Interviewer: The target is large ribosomal subunit protein bL12, from the Terrabacteria group: MAELEKIMEELSELSVLEAADLVKMLEEKWGVSAAAAPVAVAVAGAATEEAVEEKTEFNVVIKDIGPMKIQVIKAVRQLTSLGLKDAKELAETADSNVLEGVGKTAAEEAKKLLEDAGATVELT

The starting nanobody is: QLQLVESGGGLVQAGGSMRLSCAASGTITDYQMGWHRQAPGKQRELVAKIGLIITYYDDSVKGRFTISRDNTKNTVYLQMNSLKVEDTAVYYCAASDLDSDEADYWGQGTQVTVSS

In silico complex, binder last:
């Protein structure tokens, strides 16, 4: 009984980063994914305020290859494992899915790379 | 010029696991990275490739091998599980320039021997 209150007080003294590190160590020790950790919830709370956008997987779609076709084809190859012929076909096909079912960070990085090459890109 | 150095090879029993590493002398984000292997008396064959996001595996290793990359360390890994005697080969790390389909840079190779 008293030991639980003491543990609670010690945990309350941790910074958000220290609590996140503790969650990782506990996950490794217990062999589970601890999604219910209070600090993880607090950090995820800012992300969950976008509940209408709880989409965790995105498709990266080329809407228009643009005027710099060769640059876009290279960007497709950089993102994928495709050969030159397959990447060219993918890049030149309207509404083609360059990436399917990837996380938000990967999708945004891919979109930026393709847009920098001159393509018009949509995340779906 | 990109230099590639493999490590992690050796002797392992069938059913075992091994991880190969490929350290690059420079930034690898502009290349498709891959692992090839060459068994004695056979042609070199592609095992796995990885772009920034998407991976490819030869059917003979799919489900057993995993390719990954750490762009901050300029390193590519090949995790090999459930190894078979048929996996015995020299494993080469390769990098392909985005301008061609051929690998432009090769490592020296690391021997992987799977014993029964």
């Amino acid at each position: 009984m008293a030991e639980l209150e003491k543990i609670m007080e010690e945990l309350s003294e941790l910074s958000v980063l220290e609590a996140a590190d503790l969650v990782k160590m506990l996950e490794e020790k217990w062999g589970v994914s601890a999604a219910a950790a209070p600090v993880a919830v607090a950090v995820a709370g800012a992300a969950t305020e976008e509940a209408v956008e709880e989409k965790t997987e995105f498709n990266v779609v080329i809407k228009d290859i643009g005027p710099m076709k060769i640059q876009v084809i290279k960007a497709v190859r950089q993102l994928t494992s495709l050969g030159l012929k397959d990447a060219k076909e993918l890049a030149e096909t309207a509404d083609s899915n360059v990436l399917e079912g990837v996380g938000k960070t990967a999708a945004e990085e891919a979109k930026k790379l393709l847009e920098d090459a001159g393509a018009t890109v949509e995340l779906t | 010029q990109l230099q590639l150095v493999e490590s992690g090879g050796g002797l392992v029993q069938a059913g075992g696991s091994m991880r190969l590493s490929c350290a690059a002398s420079g930034t690898i984000t502009d290349y498709q990275m891959g692992w090839h292997r060459q068994a004695p008396g056979k042609q070199r064959e592609l095992v796995a490739k990885i772009g920034l996001i998407i991976t490819y595996y030869d059917d003979s290793v799919k489900g057993r091998f995993t390719i990954s990359r750490d762009n901050t360390k300029n390193t590519v890994y090949l995790q090999m599980n459930s190894l078979k005697v048929e996996d015995t080969a020299v494993y080469y790390c390769a990098a392909s320039d985005l301008d061609s389909d051929e690998a432009d840079y090769w490592g020296q190779g690391t021997q992987v021997t799977v014993s029964s």

Designer: All structures and binding outcomes here are computed predictions, not measurements.

Interviewer: Would p.Gln32Phe, in the binder's CDR1, count as an affinity-maturing swap?

Designer: No, it erodes predicted affinity. Binder Gln32 hydrogen-bonds to target Arg77 and the backbone of Arg77, Thr80 and Leu82. Phenylalanine's ring cannot make those bonds, which may be why the variant has no reliable placement. The starting design remains the parent sequence.

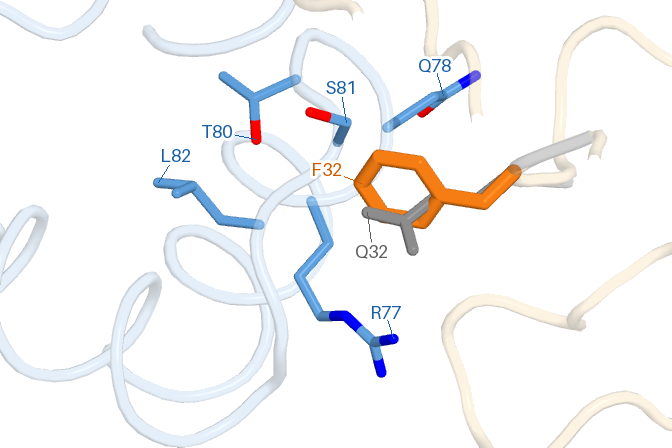
The p.Gln32Phe swap overlaid on the parent's pose, with the old side chain gray, the new orange, and target Arg77, Gln78, Thr80, Ser81 and Leu82 blue. Each close-up shows one of several predicted models, with close polar atoms joined by dashes; some don't hold up in repeat predictions, and the text doesn't count them.

Interviewer: How does p.Asp99Ser+p.Ser100Asn, in CDR3, look for binding?

Designer: Unremarkable, with predicted binding about unchanged. Binder position 99 trades a salt bridge to target Lys74 for a hydrogen bond, while position 100 keeps its backbone bond to target Arg77. The salt bridge seems dispensable, but neither swap is kept.

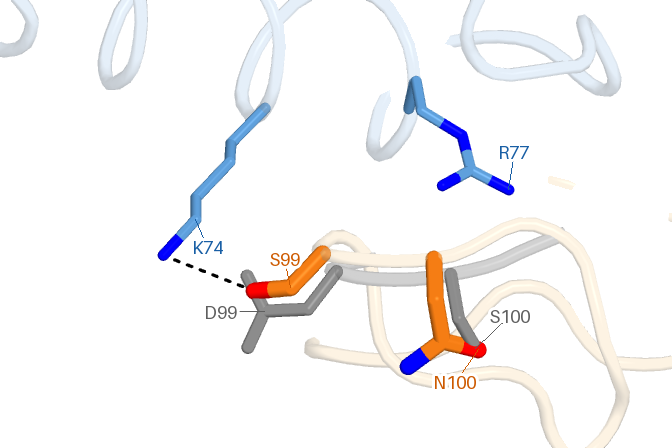
The p.Asp99Ser+p.Ser100Asn swaps beside target Lys74 and Arg77.

Interviewer: Does p.Ile54Thr, in CDR2, improve affinity?

Designer: Yes, predicted affinity improves greatly. Threonine gives up isoleucine's contact with target Leu99, but still pairs with the Leu79 backbone and rests against Thr80. It adds a hydrogen bond to the target's Ser81 backbone, and binder Thr55 gains a backbone bond to Ser81 too. A small polar group probably suits this loop. This variant becomes the parent sequence.

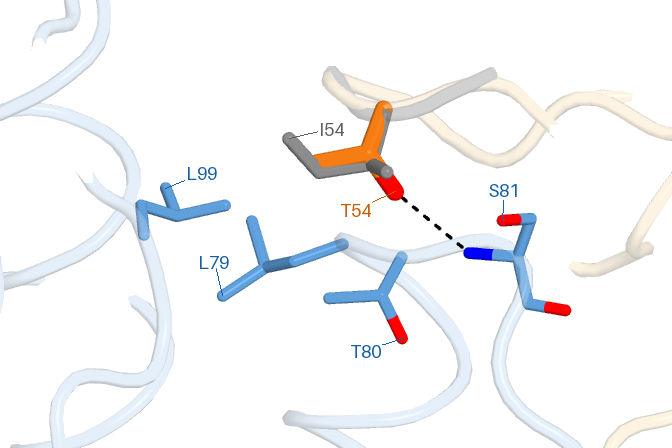
The p.Ile54Thr swap beside target Leu79, Thr80, Ser81 and Leu99.

Interviewer: How is binding affected by p.Leu98Val, in CDR3?

Designer: Negatively, in the prediction. Both residues lie against target Lys74, Arg77 and Gln78 and bond to Arg77 through their backbone, so the contacts don't explain the drop. Perhaps the shorter valine fits this helix less snugly. Leucine stays.

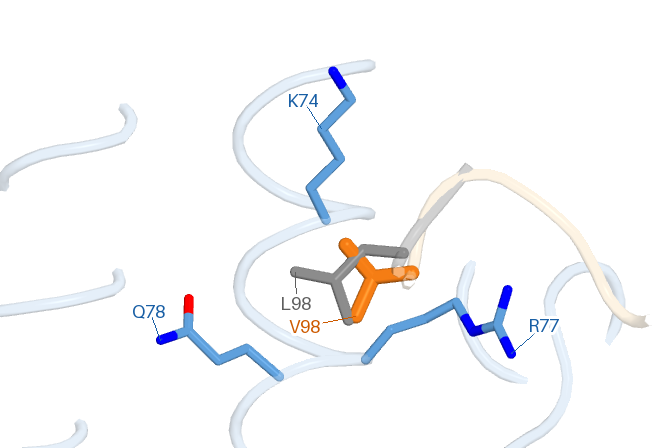
The p.Leu98Val swap beside target Lys74, Arg77 and Gln78.

Interviewer: Does p.Ile53Ala+p.Leu98Tyr undermine what the parent sequence does well?

Designer: Yes, it severely undermines predicted binding, and no trustworthy complex emerges. In the parent sequence, binder Ile53 nestles against target Leu79 and Leu99. Alanine could strip away that hydrophobic contact, and tyrosine could crowd the target helix, but their effects can't be separated.

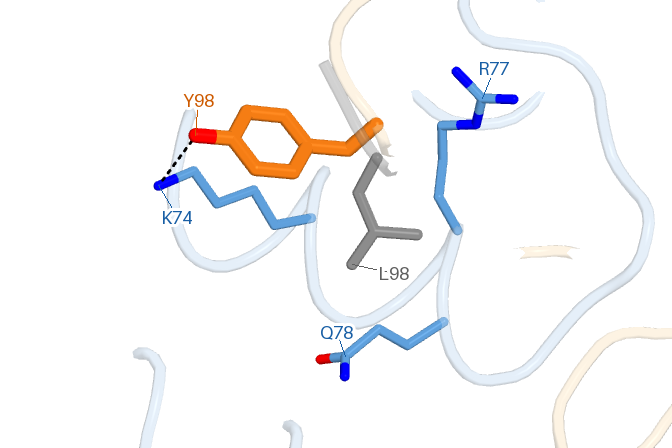
The p.Leu98Tyr swap beside target Lys74, Arg77 and Gln78.

Interviewer: Is the CDR2 variant p.Leu52Phe an upgrade or a downgrade?

Designer: A large predicted downgrade. Binder Leu52 pairs its backbone with target Gln78 and fits against Gln78 and Leu79. The variant can't be placed with confidence, perhaps because a rigid ring is too bulky there.

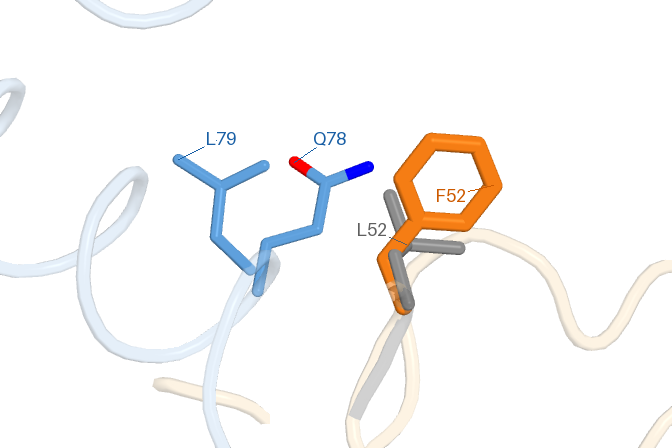
The p.Leu52Phe swap beside target Gln78 and Leu79.

Interviewer: Would p.Gln32Tyr mature affinity?

Designer: No, predicted affinity erodes sharply, and the binding arrangement is uncertain. Tyrosine has a hydroxyl, but at the end of a large ring it probably can't reproduce glutamine's bonds to the target backbone.

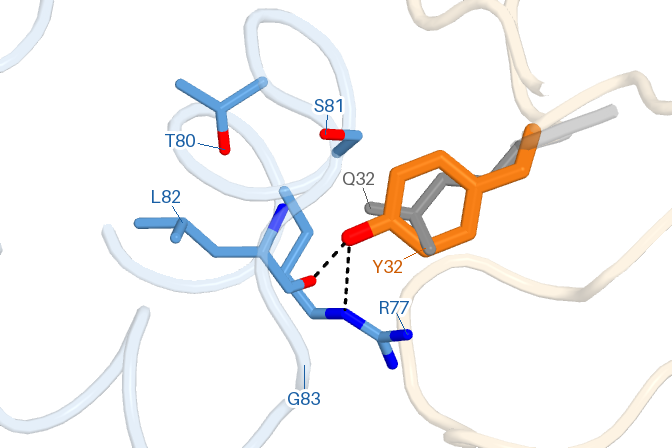
The p.Gln32Tyr swap beside target Arg77, Thr80, Ser81, Leu82 and Gly83.

Interviewer: How does p.Thr54Gln look for binding?

Designer: Poor; modelled binding deteriorates. Glutamine keeps threonine's contacts and adds a hydrogen bond to target Ser81, while binder Asp97 gains a backbone bond to target Arg77. However, binder Ile53 loses its packing against target Leu79, and binder Thr55 its bond to Ser81. The longer side chain may unsettle its neighbours.

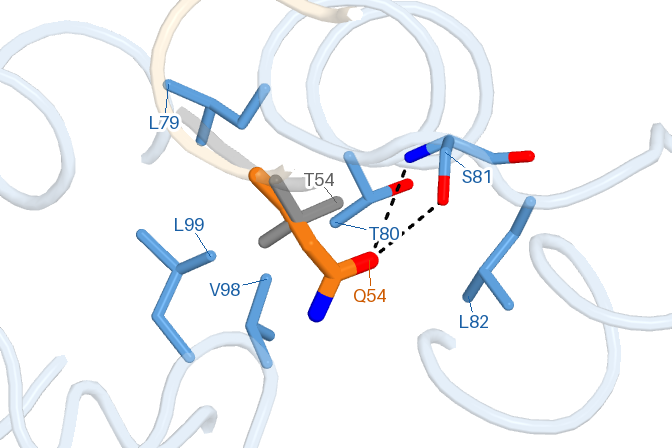
The p.Thr54Gln swap beside target Leu79, Thr80, Ser81, Leu82, Val98 and Leu99.

Interviewer: Does p.Thr54Ser improve affinity?

Designer: No, predicted affinity drops. Serine keeps the contacts with target Leu79 and Thr80 but loses the bond to the Ser81 backbone. Threonine's methyl group may help aim its hydroxyl, so polarity alone seems insufficient.

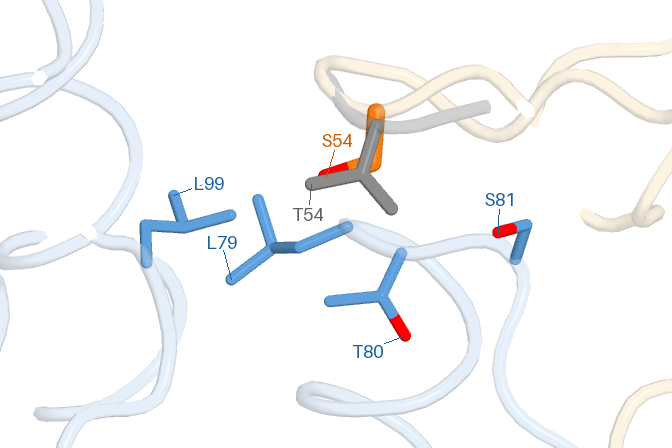
The p.Thr54Ser swap beside target Leu79, Thr80, Ser81 and Leu99.

Interviewer: How is binding affected by p.Leu52Ile?

Designer: Very negatively, as modelled. Isoleucine preserves the backbone bond and packing with target Gln78, but no longer lies against Leu79. Branching closer to the backbone probably gives it a poorer shape for this spot.

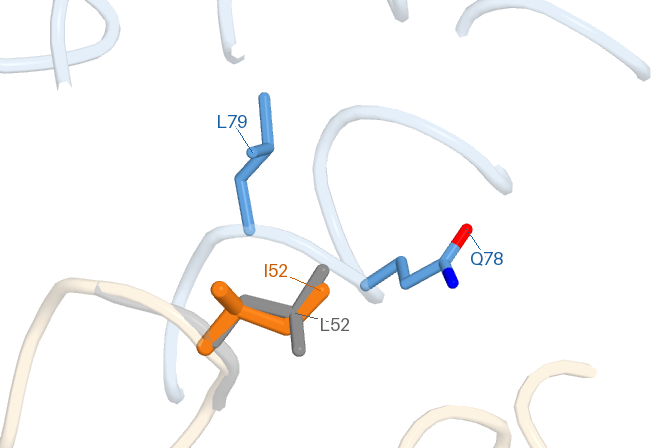
The p.Leu52Ile swap beside target Gln78 and Leu79.

Interviewer: Does p.Gln32Asn+p.Gly51Trp undermine the parent sequence?

Designer: Yes, predicted binding suffers badly, with no dependable placement. Asparagine may be too short for glutamine's hydrogen bonds. Binder Gly51, in CDR2, only grazes target Gln78 through Ser81, and tryptophan may not fit there. Either swap, or both, could be responsible.

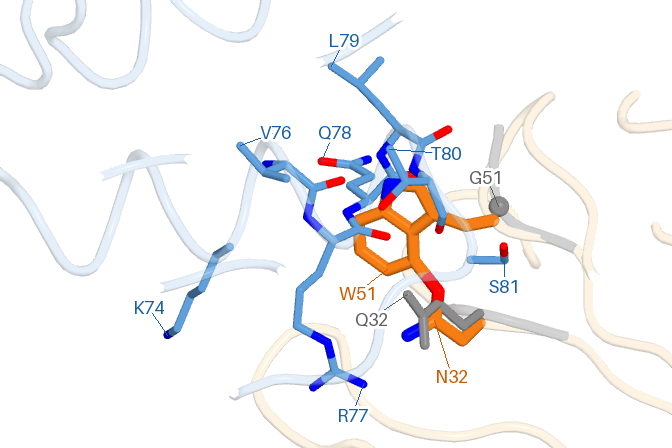
The p.Gln32Asn+p.Gly51Trp swaps overlaid on the parent's pose, near target Lys74 and Val76 through Ser81.

Interviewer: Is p.Gln32Lys an upgrade or a downgrade?

Designer: A steep predicted downgrade, leaving the complex unresolved. Glutamine's amide both donates and accepts hydrogen bonds, whereas lysine's amine only donates, and its positive charge may repel target Arg77.

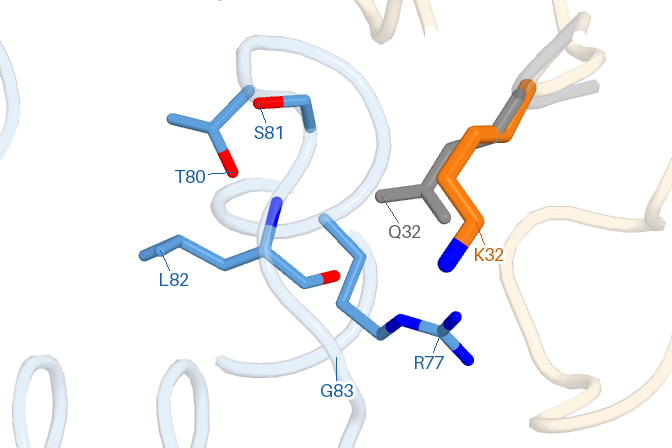
The p.Gln32Lys swap overlaid on the parent's pose, near target Arg77 and Thr80 through Gly83.

Interviewer: Would p.Gln32Leu+p.Thr54Tyr count as affinity-maturing?

Designer: No, it erodes computed affinity. Leucine still touches target Arg77 and Ser81 but loses glutamine's hydrogen bonds. Tyrosine reaches target Leu99 and bonds to the backbone of Glu100 instead of Ser81. Binder Asp30 also loses its bond to target Gln78. The lost bonds probably outweigh the gains, though neither swap can be blamed alone.

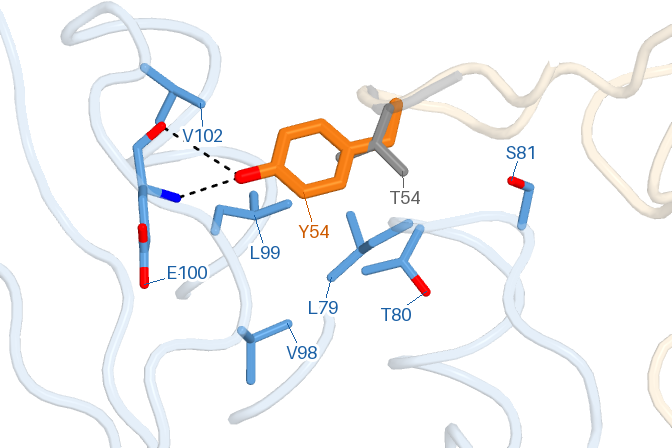
The p.Thr54Tyr swap beside target Leu79 through Ser81, Val98 through Glu100, and Val102.

Interviewer: How does p.Thr55Ala+p.Ala103Pro look for binding?

Designer: Promising: predicted binding improves. Binder position 55, in CDR2, loses its backbone bond to target Ser81 and now just brushes it, and binder Thr54 stops resting against target Thr80. Position 103, in CDR3, has no stable target contact before or after. The contacts don't explain the gain; proline might stiffen the loop, but either swap could contribute. Both join the parent sequence.

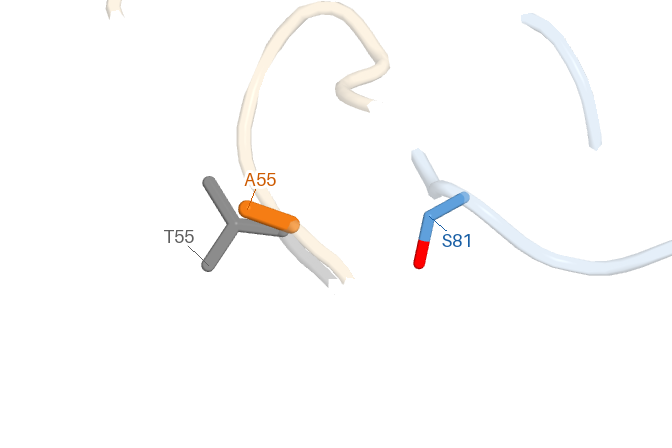
The p.Thr55Ala swap beside target Ser81.

Interviewer: Does p.Asp104Ala, in CDR3, improve affinity?

Designer: Yes, predicted affinity improves. Neither residue touches the target consistently, and binder Asp99 actually loses its salt bridge to target Lys74. The benefit is presumably indirect, perhaps through loop shape. This variant becomes the parent sequence.

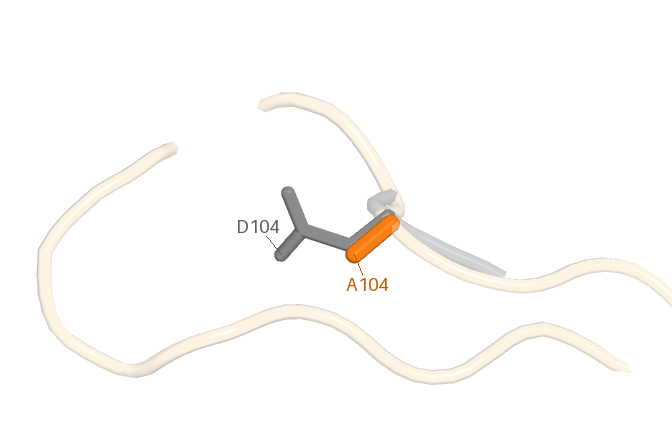
The p.Asp104Ala swap, with no target residue near enough to draw.

Interviewer: How is binding affected by p.Leu98Glu?

Designer: Very negatively, by prediction. Glutamate keeps the contact with target Lys74 and the backbone bond to Arg77, but loses leucine's packing against Arg77 and Gln78. Binder Tyr56 also loses its backbone bond to target Ser81. Despite the positive charges nearby, glutamate forms no salt bridge, suggesting that this position mainly covers the nonpolar stems of those target side chains.

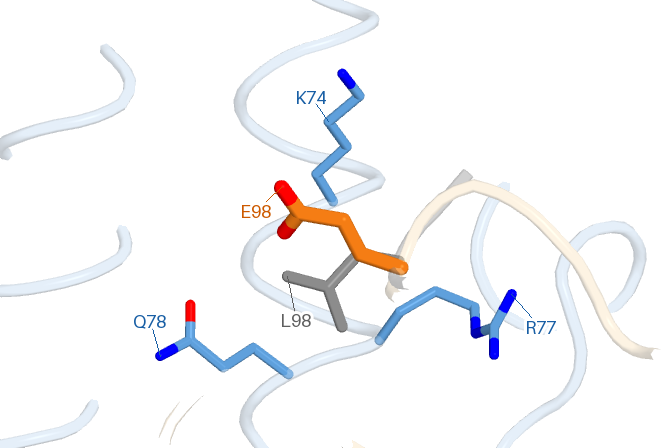
The p.Leu98Glu swap beside target Lys74, Arg77 and Gln78.

Interviewer: Which variant is best overall?

Designer: The one carrying p.Ile54Thr+p.Thr55Ala+p.Ala103Pro+p.Asp104Ala, predicted to bind far better than the start: QLQLVESGGGLVQAGGSMRLSCAASGTITDYQMGWHRQAPGKQRELVAKIGLITAYYDDSVKGRFTISRDNTKNTVYLQMNSLKVEDTAVYYCAASDLDSDEPAYWGQGTQVTVSS

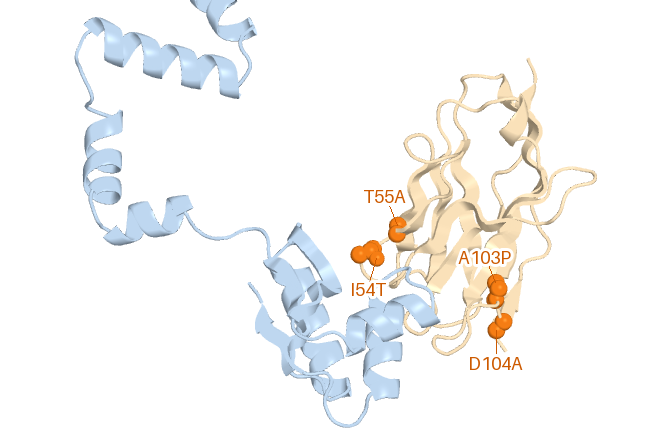
The final complex, with the target pale blue, the binder pale orange and side chains that differ from the start as orange spheres.

Interviewer: What does this target want from a binder?

Designer: The predictions favor hydrogen bonds to the target backbone from Arg77 to Leu82, supported by closely fitted hydrophobic side chains. On the binder, that means glutamine's amide at 32, threonine's short, branched, polar side chain at 54, and leucines at 52 and 98. The best variant also retains binder Ile53 against target Leu79 and Leu99, and binder Asp101 in a salt bridge with target Arg77, though neither is varied alone.

At the margins, the predictions favor binder Ala55 together with Pro103, plus Ala104, and a salt bridge to target Lys74 appears optional. They argue against aromatic rings or lysine at 32, phenylalanine or isoleucine at 52, valine or glutamate at 98, and replacing threonine at 54 even with another polar residue such as serine or glutamine.